# A minibinder against a DUF4145 domain-containing protein

## The starting design and how it sits

The starting design is a 63-residue minibinder that lays two helices and their connecting loop against a DUF4145 domain-containing protein from Actinomycetes. All structures and binding effects described here are computed, and none has been measured.

Target sequence: MLFNREIFERLAGPFNDWPIVLCPECAAIALEPDIKEFESYASISARGMLDSDLKEGYFYGELKCPRLSCGNRYVVTGSWSIEWGPASIQGTEDDPYLRGYLVTHILPPLPLMKLPEAVPPQLRAIIESASATLFSDTSATANRIRSAIDCMLTHKKIARFSRNSRRPLTTHRRIEIFEEKNASAAKQLMAMKWIGNVGSHEVEQLPFSWLLDGIEHFSRAIELIYDPHEKMLAARAEKINKRGRRLRPTEKNLLR

Starting binder sequence: MADHLTPLEEFNVALFIARYLRRHRDADGLSEEARAYLMKKYKITEEELQEYTEATKAAMRAQ

This is the structural model for those sequences.
Amino acid sequence: MLFNREIFERLAGPFNDWPIVLCPECAAIALEPDIKEFESYASISARGMLDSDLKEGYFYGELKCPRLSCGNRYVVTGSWSIEWGPASIQGTEDDPYLRGYLVTHILPPLPLMKLPEAVPPQLRAIIESASATLFSDTSATANRIRSAIDCMLTHKKIARFSRNSRRPLTTHRRIEIFEEKNASAAKQLMAMKWIGNVGSHEVEQLPFSWLLDGIEHFSRAIELIYDPHEKMLAARAEKINKRGRRLRPTEKNLLR
Amino acid sequence: MADHLTPLEEFNVALFIARYLRRHRDADGLSEEARAYLMKKYKITEEELQEYTEATKAAMRAQ
């Protein structure tokens, strides 16, 4: 699976303890947080009026790879408020409440997914840019992924314009045309397209879990289209199916 | 709505619910633990808390 959904769910929060995130550059060790936090001015100003279980604030800092030879790092910002766990309030005598953290921005963005080498540079850039708004604007993220779908279809030589009218083809129609080349991938792309349409048709933001569902489908399409192992399996299946009842054990080199 | 709550207490209940729903992005309402906490703290029934929850959700949609 190219997309590790769980990491993004945990970072979106709320969380009490920083999630383990492997360094994207070295993949060998978890990034270490170095975070500063403070109560918001609004929260401080309201103390005499509002209960202490409504305290809130912000945090900022870094996620840094502890390997000296790597040293990769990310700037991170977000918010906190008082949270309630399933067990009991966990804290100190001076601050008896747990804090729930939400990440809102990471710079540079964490890689959204592992991309096969065959993914073109322009498509790679669009997918990478989608991660920048993942936590802050689900509809904007979905729109970037729809742009990635259009880019991919163009790279697969699916027409952008109607042959007859010269009008732009919809992404929906382009995916239908692409289905003749790769039916399995087309189904995955169509699922993402429909999820993205929800964010366009409603005043409310696209739900975060639905965005992640869409990204799973999109990542599967990337895998089916660009992963060399998936290409080998498709080619082998085609050879088997063309032989059908004529396939014989004496042809063992055919499937290589 | 609960007759025994002051306007400030009602504001605190609504603010708690609003912040919970914004921070728990896909949540449809308060968790079981958060409901139990508010019911005990403000001595309100589950029905009263549900009324505050629905009113808060409606106010959030109007913005």
């Amino acid at each position: 699976m190219l997309f590790n959904r769980e990491i993004f769910e945990r970072l979106a929060g709320p969380f009490n303890d920083w999630p383990i995130v492997l360094c994207p550059e070295c993949a060998a060790i978890a990034l270490e947080p170095d975070i500063k936090e403070f109560e918001s001015y609004a929260s401080i100003s309201a103390r005499g009026m509002l209960d202490s279980d409504l305290k809130e604030g912000y945090f900022y800092g870094e996620l840094k790879c502890p390997r000296l030879s790597c040293g990769n790092r990310y700037v991170v910002t977000g918010s906190w408020s008082i949270e309630w766990g399933p067990a009991s309030i966990q804290g100190t005598e001076d601050d008896p409440y747990l804090r729930g953290y939400l990440v809102t921005h990471i710079l540079p963005p964490l890689p959204l997914m592992k991309l096969p080498e065959a993914v073109p540079p322009q498509l790679r850039a669009i997918i990478e840019s989608a991660s920048a708004t993942l936590f802050s604007d689900t509809s904007a993220t979905a729109n970037r992924i729809r742009s990635a779908i259009d880019c991919m279809l163009t790279h697969k030589k699916i027409a952008r314009f109607s042959r007859n009218s010269r009008r732009p083809l919809t992404t929906h129609r382009r995916i239908e045309i692409f289905e003749e080349k790769n039916a399995s991938a087309a189904k995955q792309l169509m699922a993402m397209k429909w999820i993205g349409n929800v964010g366009s048709h409603e005043v409310e933001q696209l739900p975060f879990s639905w965005l992640l569902d869409g990204i799973e489908h999109f990542s599967r399409a990337i895998e089916l289209i660009y992963d060399p192992h998936e290409k080998m399996l498709a080619a082998r299946a085609e050879k088997i199916n063309k032989r059908g009842r004529r396939l014989r054990p004496t042809e063992k080199n055919l499937l290589r | 709505m609960a007759d025994h709550l002051t306007p400030l207490e009602e504001f605190n209940v609504a603010l708690f619910i609003a912040r919970y729903l914004r921070r728990h992005r896909d949540a449809d309402g308060l968790s079981e633990e958060a409901r139990a906490y508010l019911m005990k703290k403000y001595k309100i029934t589950e029905e009263e808390l549900q009324e505050y929850t629905e009113a808060t959700k409606a106010a959030m949609r109007a913005q």

On helix 1, binder residues L8, F11, N12, L15 and F16 cover a hydrophobic patch formed by target M49, L50, L54 and W84. Binder R19 hydrogen-bonds to the backbone of target L54 and pairs with target E56. Binder R23 reaches the target's strands, bonding to S79, S81 and the G100 backbone.

In the binder's loop, H24 meets target P14 and E83, R25 bonds to the backbone of target F135, and D26 to target F208 and S209. On helix 2, E33 rests against target P86 and Y37 against target W84, while Y37, K41 and Y42 engage the target's acidic D51/D53 pair.

Each design is made from and compared with the template, meaning the best design so far. Mutations always refer to the binder.

## The middle of helix 1 and its surroundings

R19->K/R25->V scores far below the starting template. The variant cannot be placed reliably on the target, so its contacts are unknown. Lysine keeps the charge of R19 but lacks its branched hydrogen-bonding group, and a valine side chain cannot bond to the backbone of target F135. Either loss could matter.

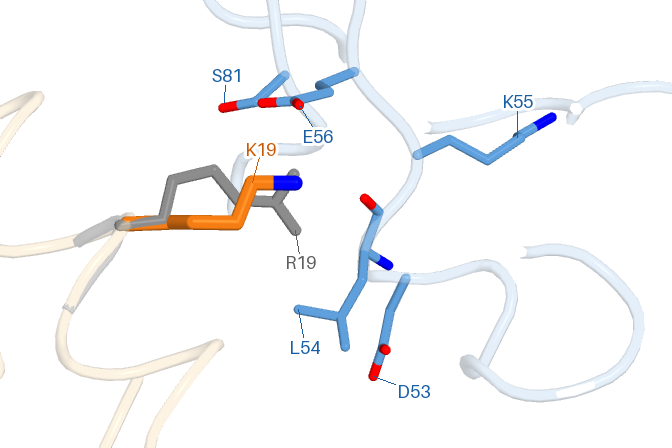
R19->K overlaid on the template's pose near target L54 and E56, with the old side chain gray, the new one orange and target residues blue. The close-ups each come from a single predicted structure, whose polar contacts are dashed; the text counts only contacts that most of the models share.

With R19->Y/E33->R, computed binding goes down. The binding mode is uncertain, but tyrosine cannot keep the salt bridge to target E56, and the charge reversal beside target P86 may add to the cost.

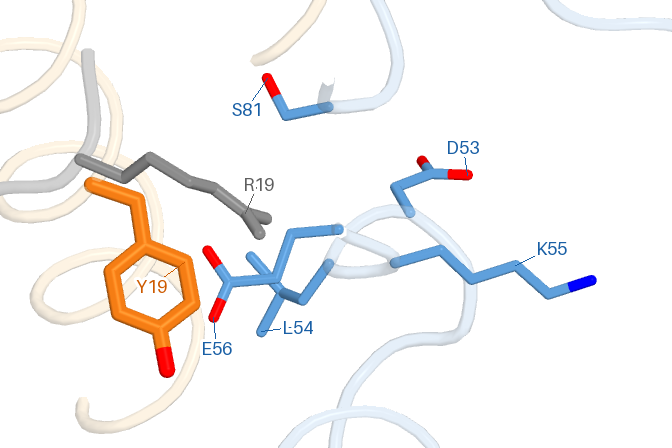
R19->Y beside target D53, L54, K55 and E56.

R19->Y/R23->Q is strongly disfavored by the calculation, and no trustworthy complex emerges. Replacing both arginines plausibly loosens the hold on target L54 and E56 and on the strands at once.

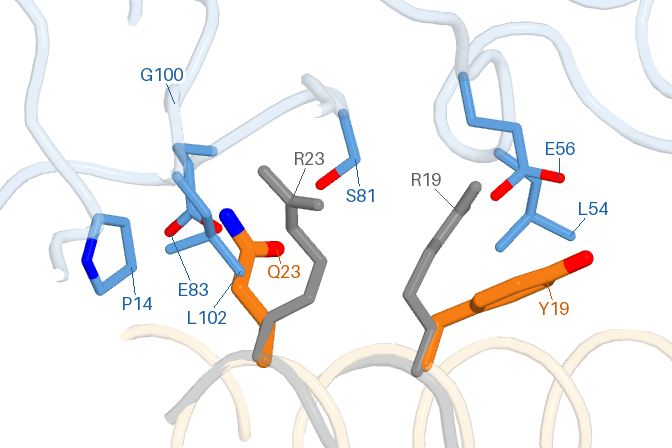
R19->Y/R23->Q overlaid on the template's pose, with target L54, E56, S81 and G100.

F16->I/A34->Y scores above the template and replaces it. I16 keeps contact with target L54 but gives up target W84, which Y34 now reaches from a position where alanine had no steady partner. R19 gains a bond to the backbone of target I82, while N12 loses its bond to target D51. Added bulk at position 34 may explain the gain, though neither mutation is tested alone.

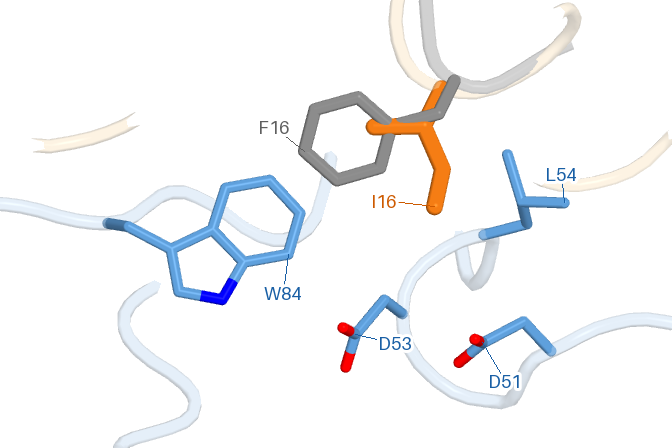
F16->I among target D51, D53, L54 and W84.

R19->L/Y37->I is predicted to be very harmful, leaving no dependable placement. In the template, R19 bonds to the backbone of target D53, L54, K55 and I82, and Y37 bonds to target D53. Purely hydrocarbon side chains can supply none of these bonds, which probably accounts for the drop.

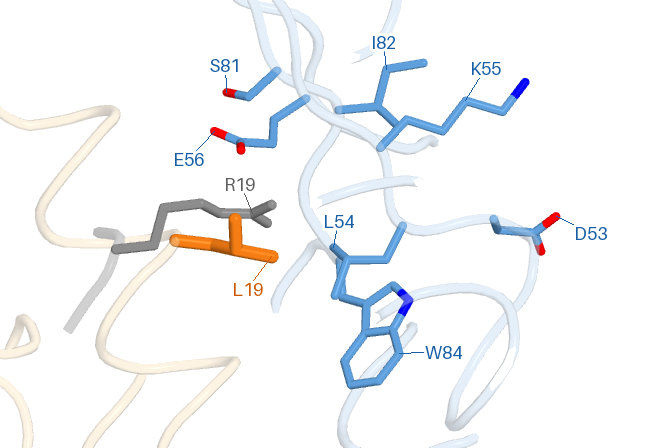
R19->L with target D53, L54, K55 and I82.

## The target's strands and the D51 loop

Computed binding goes down sharply with R23->Y/Y37->D. The geometry is unresolved, but a rigid tyrosine seems unlikely to reproduce arginine's bonds to target S79, S81 and G100. Aspartate at 37 would also bring a negative charge toward target D53.

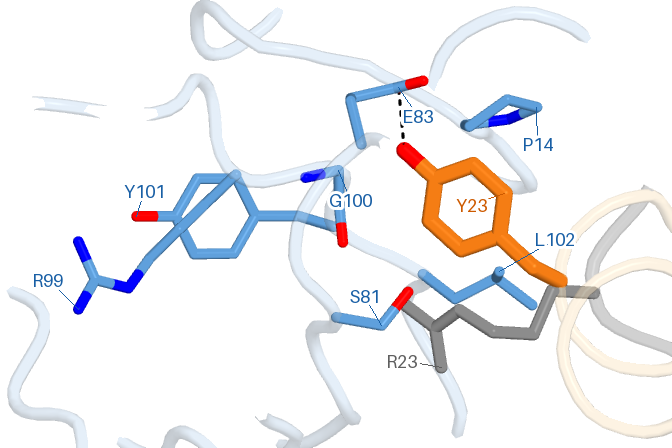
R23->Y near target S81, E83, G100 and L102.

E9->Q/R23->H scores far below the template and has no reliable bound structure. E9 has no lasting contact with the target, so suspicion falls on the short, mostly neutral histidine at 23, although the pair does not isolate it.

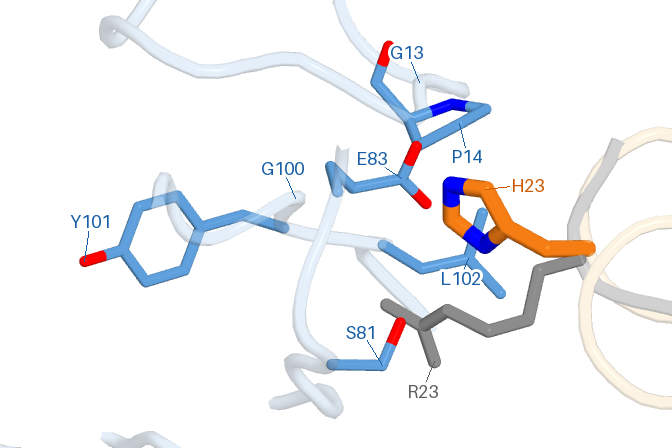
R23->H overlaid on the template's pose, beside target P14, S81 and G100.

The calculation heavily disfavors N12->S/R23->T and does not settle on a binding mode. Both side chains shrink: serine may cover less of target L50, D51 and L54, and threonine is probably too short to lie along target W80, S81 and L102 as R23 does.

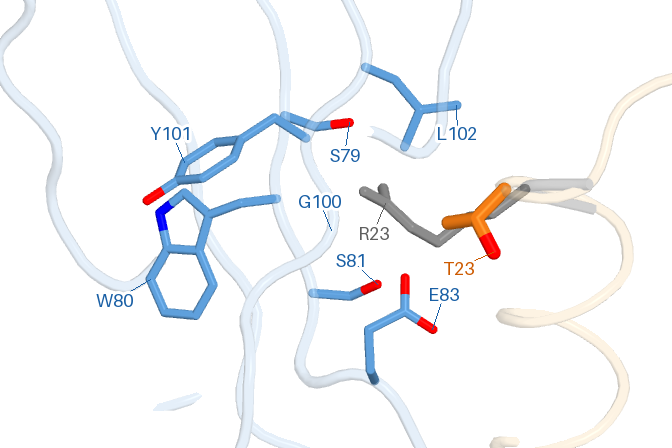
R23->T facing target S79, W80, S81 and L102.

N12->K/H24->K is predicted to be harmful. K12 forms a salt bridge with target D51, but binder Y42 loses its bond to that residue. K24 stays against target P14 without histidine's bond to target E83, and R19 lets go of the backbone at target D53 and I82. The new charge pair apparently does not repay the disturbed hydrogen bonds.

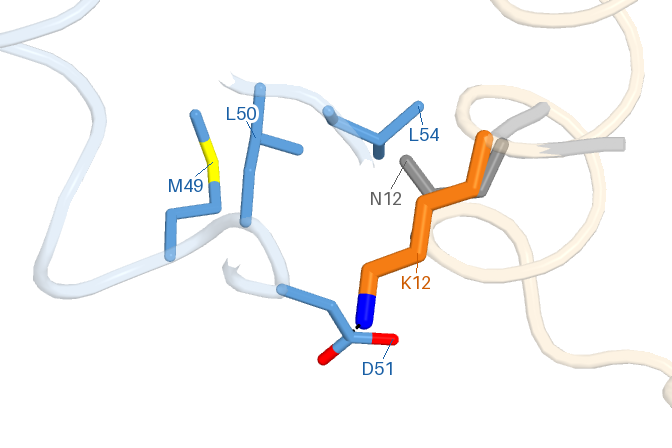
N12->K next to target M49, L50, D51 and L54.

## The target surface from W84 to I89

Computed binding goes up with E33->F/Y34->L, and both mutations enter the template. Where glutamate touched only target P86, F33 spreads across target W84, G85, P86 and I89. L34 keeps the contact with target W84, I16 now reaches it too, and binder E32 and Y37 pick up target I89 and P96, respectively. An aromatic ring plausibly suits this nonpolar surface better than a carboxylate, though the credit belongs to the pair.

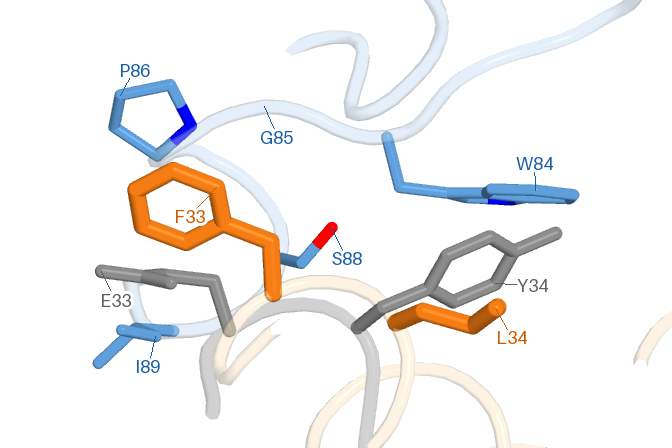
E33->F/Y34->L against target W84, G85, P86 and I89.

E32->I/A36->S is predicted to be harmless, scoring about level with the template, and is not carried forward. I32 touches target I89 as glutamate did. S36 trades alanine's contact with that residue for a bond to the backbone of target S88, which may be an even exchange.

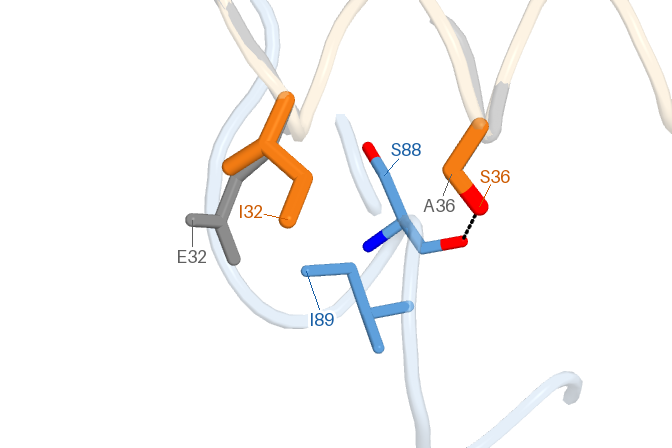
E32->I/A36->S beside target S88 and I89.

E32->L/L34->Y scores below the template. L32 still meets target I89, and Y34 keeps target W84 while adding bonds to target E83 and the I82 backbone. The only contact lost is between I16 and target D53, so the contacts do not readily explain the decline.

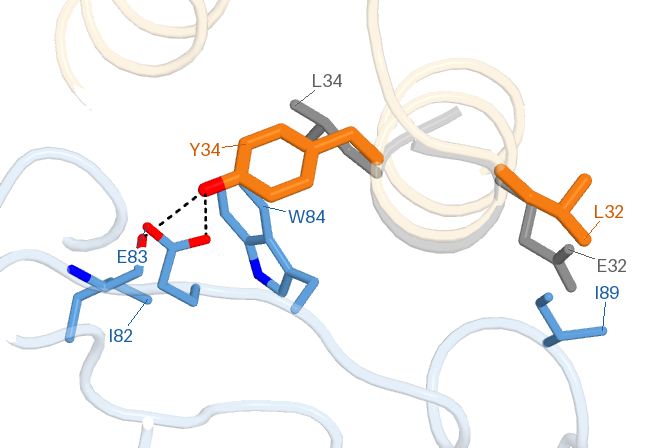
E32->L/L34->Y with target I82, E83, W84 and I89.

I16->P/E32->D is disfavored by the calculation. P16 retains target L54 and W84 but loses target D53, and the shorter D32 only grazes target I89. Binder N12, L15 and Y37 also shed contacts. Proline lacks the backbone NH that a helix relies on, so distortion of helix 1 is a reasonable suspicion.

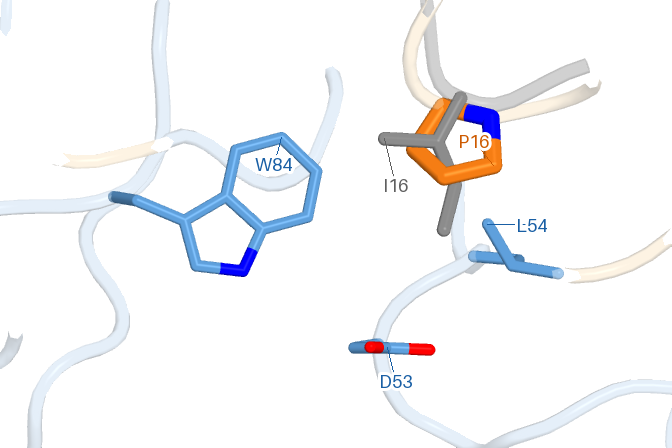
I16->P near target D53, L54 and W84.

With R23->Q/F33->N, computed binding falls steeply, and the binder's position becomes uncertain. The pair removes both the arginine that grips the target's strands and the ring covering target W84 to I89. Smaller, neutral amides are likely poor substitutes for either.

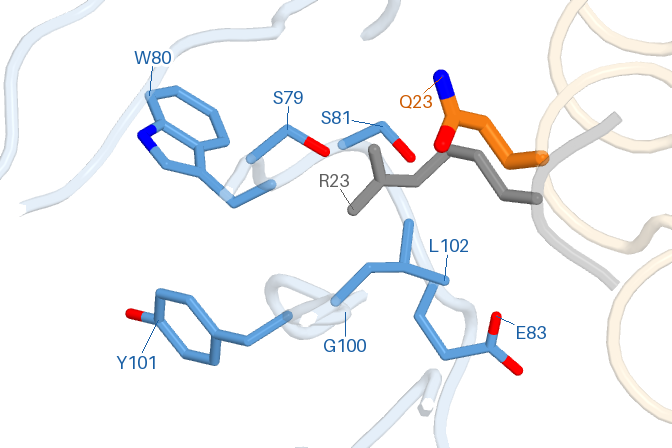
R23->Q among target S79, S81, G100 and L102.

## Helix 1 along target M49 to E56

I16->L/Y20->E scores far below the template, with no credible complex to inspect. I16 lies against target D53, L54 and W84, and leucine is a conservative replacement, while Y20 only brushes target E83. These contacts do not account for so large a drop, though repulsion between E20 and target E83 is one possibility.

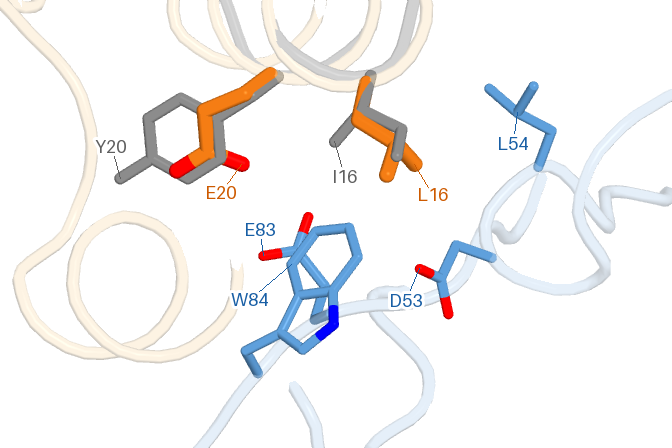
I16->L/Y20->E overlaid on the template's pose, with target D53, L54, E83 and W84.

L8->R/N12->E is predicted to be harmful. R8 bonds to the backbone of target M49, a residue leucine hardly reached, but position 12 shifts from target D51 to target L50, perhaps because like charges repel. Binder I16 also loses target D53, and Y37 loses target P96.

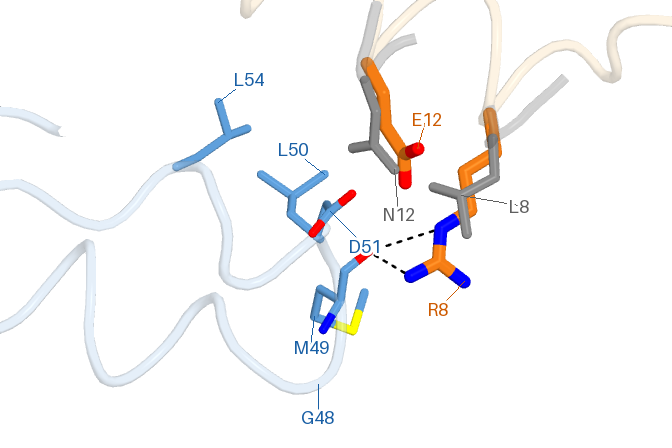
L8->R/N12->E beside target M49, L50 and D51.

F11->L/I16->F is favored by the calculation and becomes the template. The restored F16 adds target D51 to the contacts with target D53, L54 and W84, and N12 regains its backbone bond to target D51. In exchange, L11 nearly loses target L50, and Y37 parts from target P96 and Y97. Fuller packing at 16 is a plausible cause, which suggests that the earlier gain with F16->I/A34->Y need not have come from isoleucine.

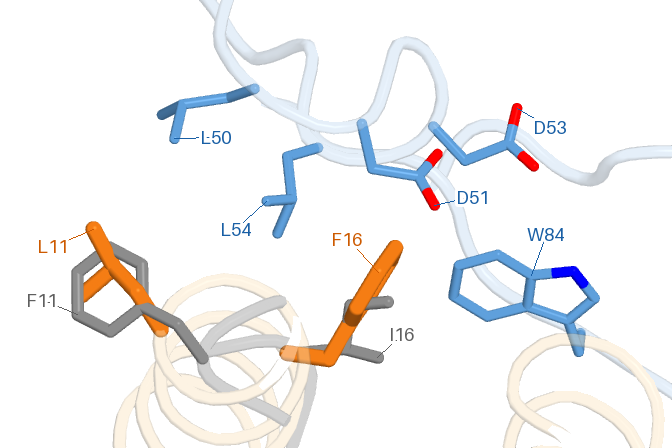
F11->L/I16->F against target L50, D51, D53, L54 and W84.

R19->M/Y20->F sends computed binding far down, and no placement is convincing. Methionine is long and flexible but cannot donate arginine's hydrogen bonds to the target backbone. That seems a likelier cause than removing the hydroxyl from Y20, which scarcely meets the target.

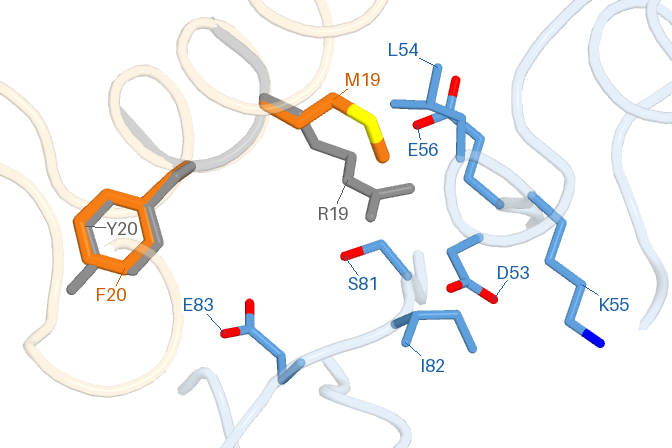
R19->M/Y20->F overlaid on the template's pose, near target L54, K55, I82 and E83.

## The interface as a whole

The best design of the series carries F11->L/E33->F/A34->L relative to the start, with position 16 back at phenylalanine. It scores far above the starting design, and its interface is predicted with confidence.

Final binder sequence: MADHLTPLEELNVALFIARYLRRHRDADGLSEFLRAYLMKKYKITEEELQEYTEATKAAMRAQ

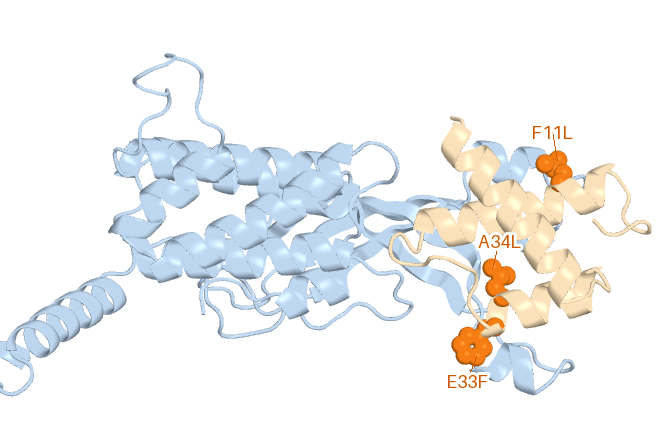
The whole final complex, with the target pale blue, the binder pale orange and side chains that differ from the start as orange spheres.

The predictions favor keeping arginine at binder positions 19 and 23. R19 bonds to the target backbone at D53 to K55 and I82, and R23 to target S79, S81 and G100. Every design that replaces either scores lower, usually far lower, although each also carries a second mutation.

Around target W84, the favored side chains are hydrophobic: F16 toward target L54, F33 across target P86 and I89, and leucine at 34. Beside target D51 and D53, the best design keeps neutral N12, hydrogen-bonding Y37 and Y42, and positive K41. It also keeps L15 and the H24 to D26 loop, though L15, D26, K41 and Y42 are never varied. Positions 11, 32 and 36 appear to allow some latitude.

The calculations argue against proline within helix 1 and against acidic residues at binder positions 12, 20 or 37, which face target carboxylates, though all of this is inferred from paired mutations. Several lower-scoring designs gain a hydrogen bond or salt bridge, so a new polar contact should be weighed against the contacts it displaces.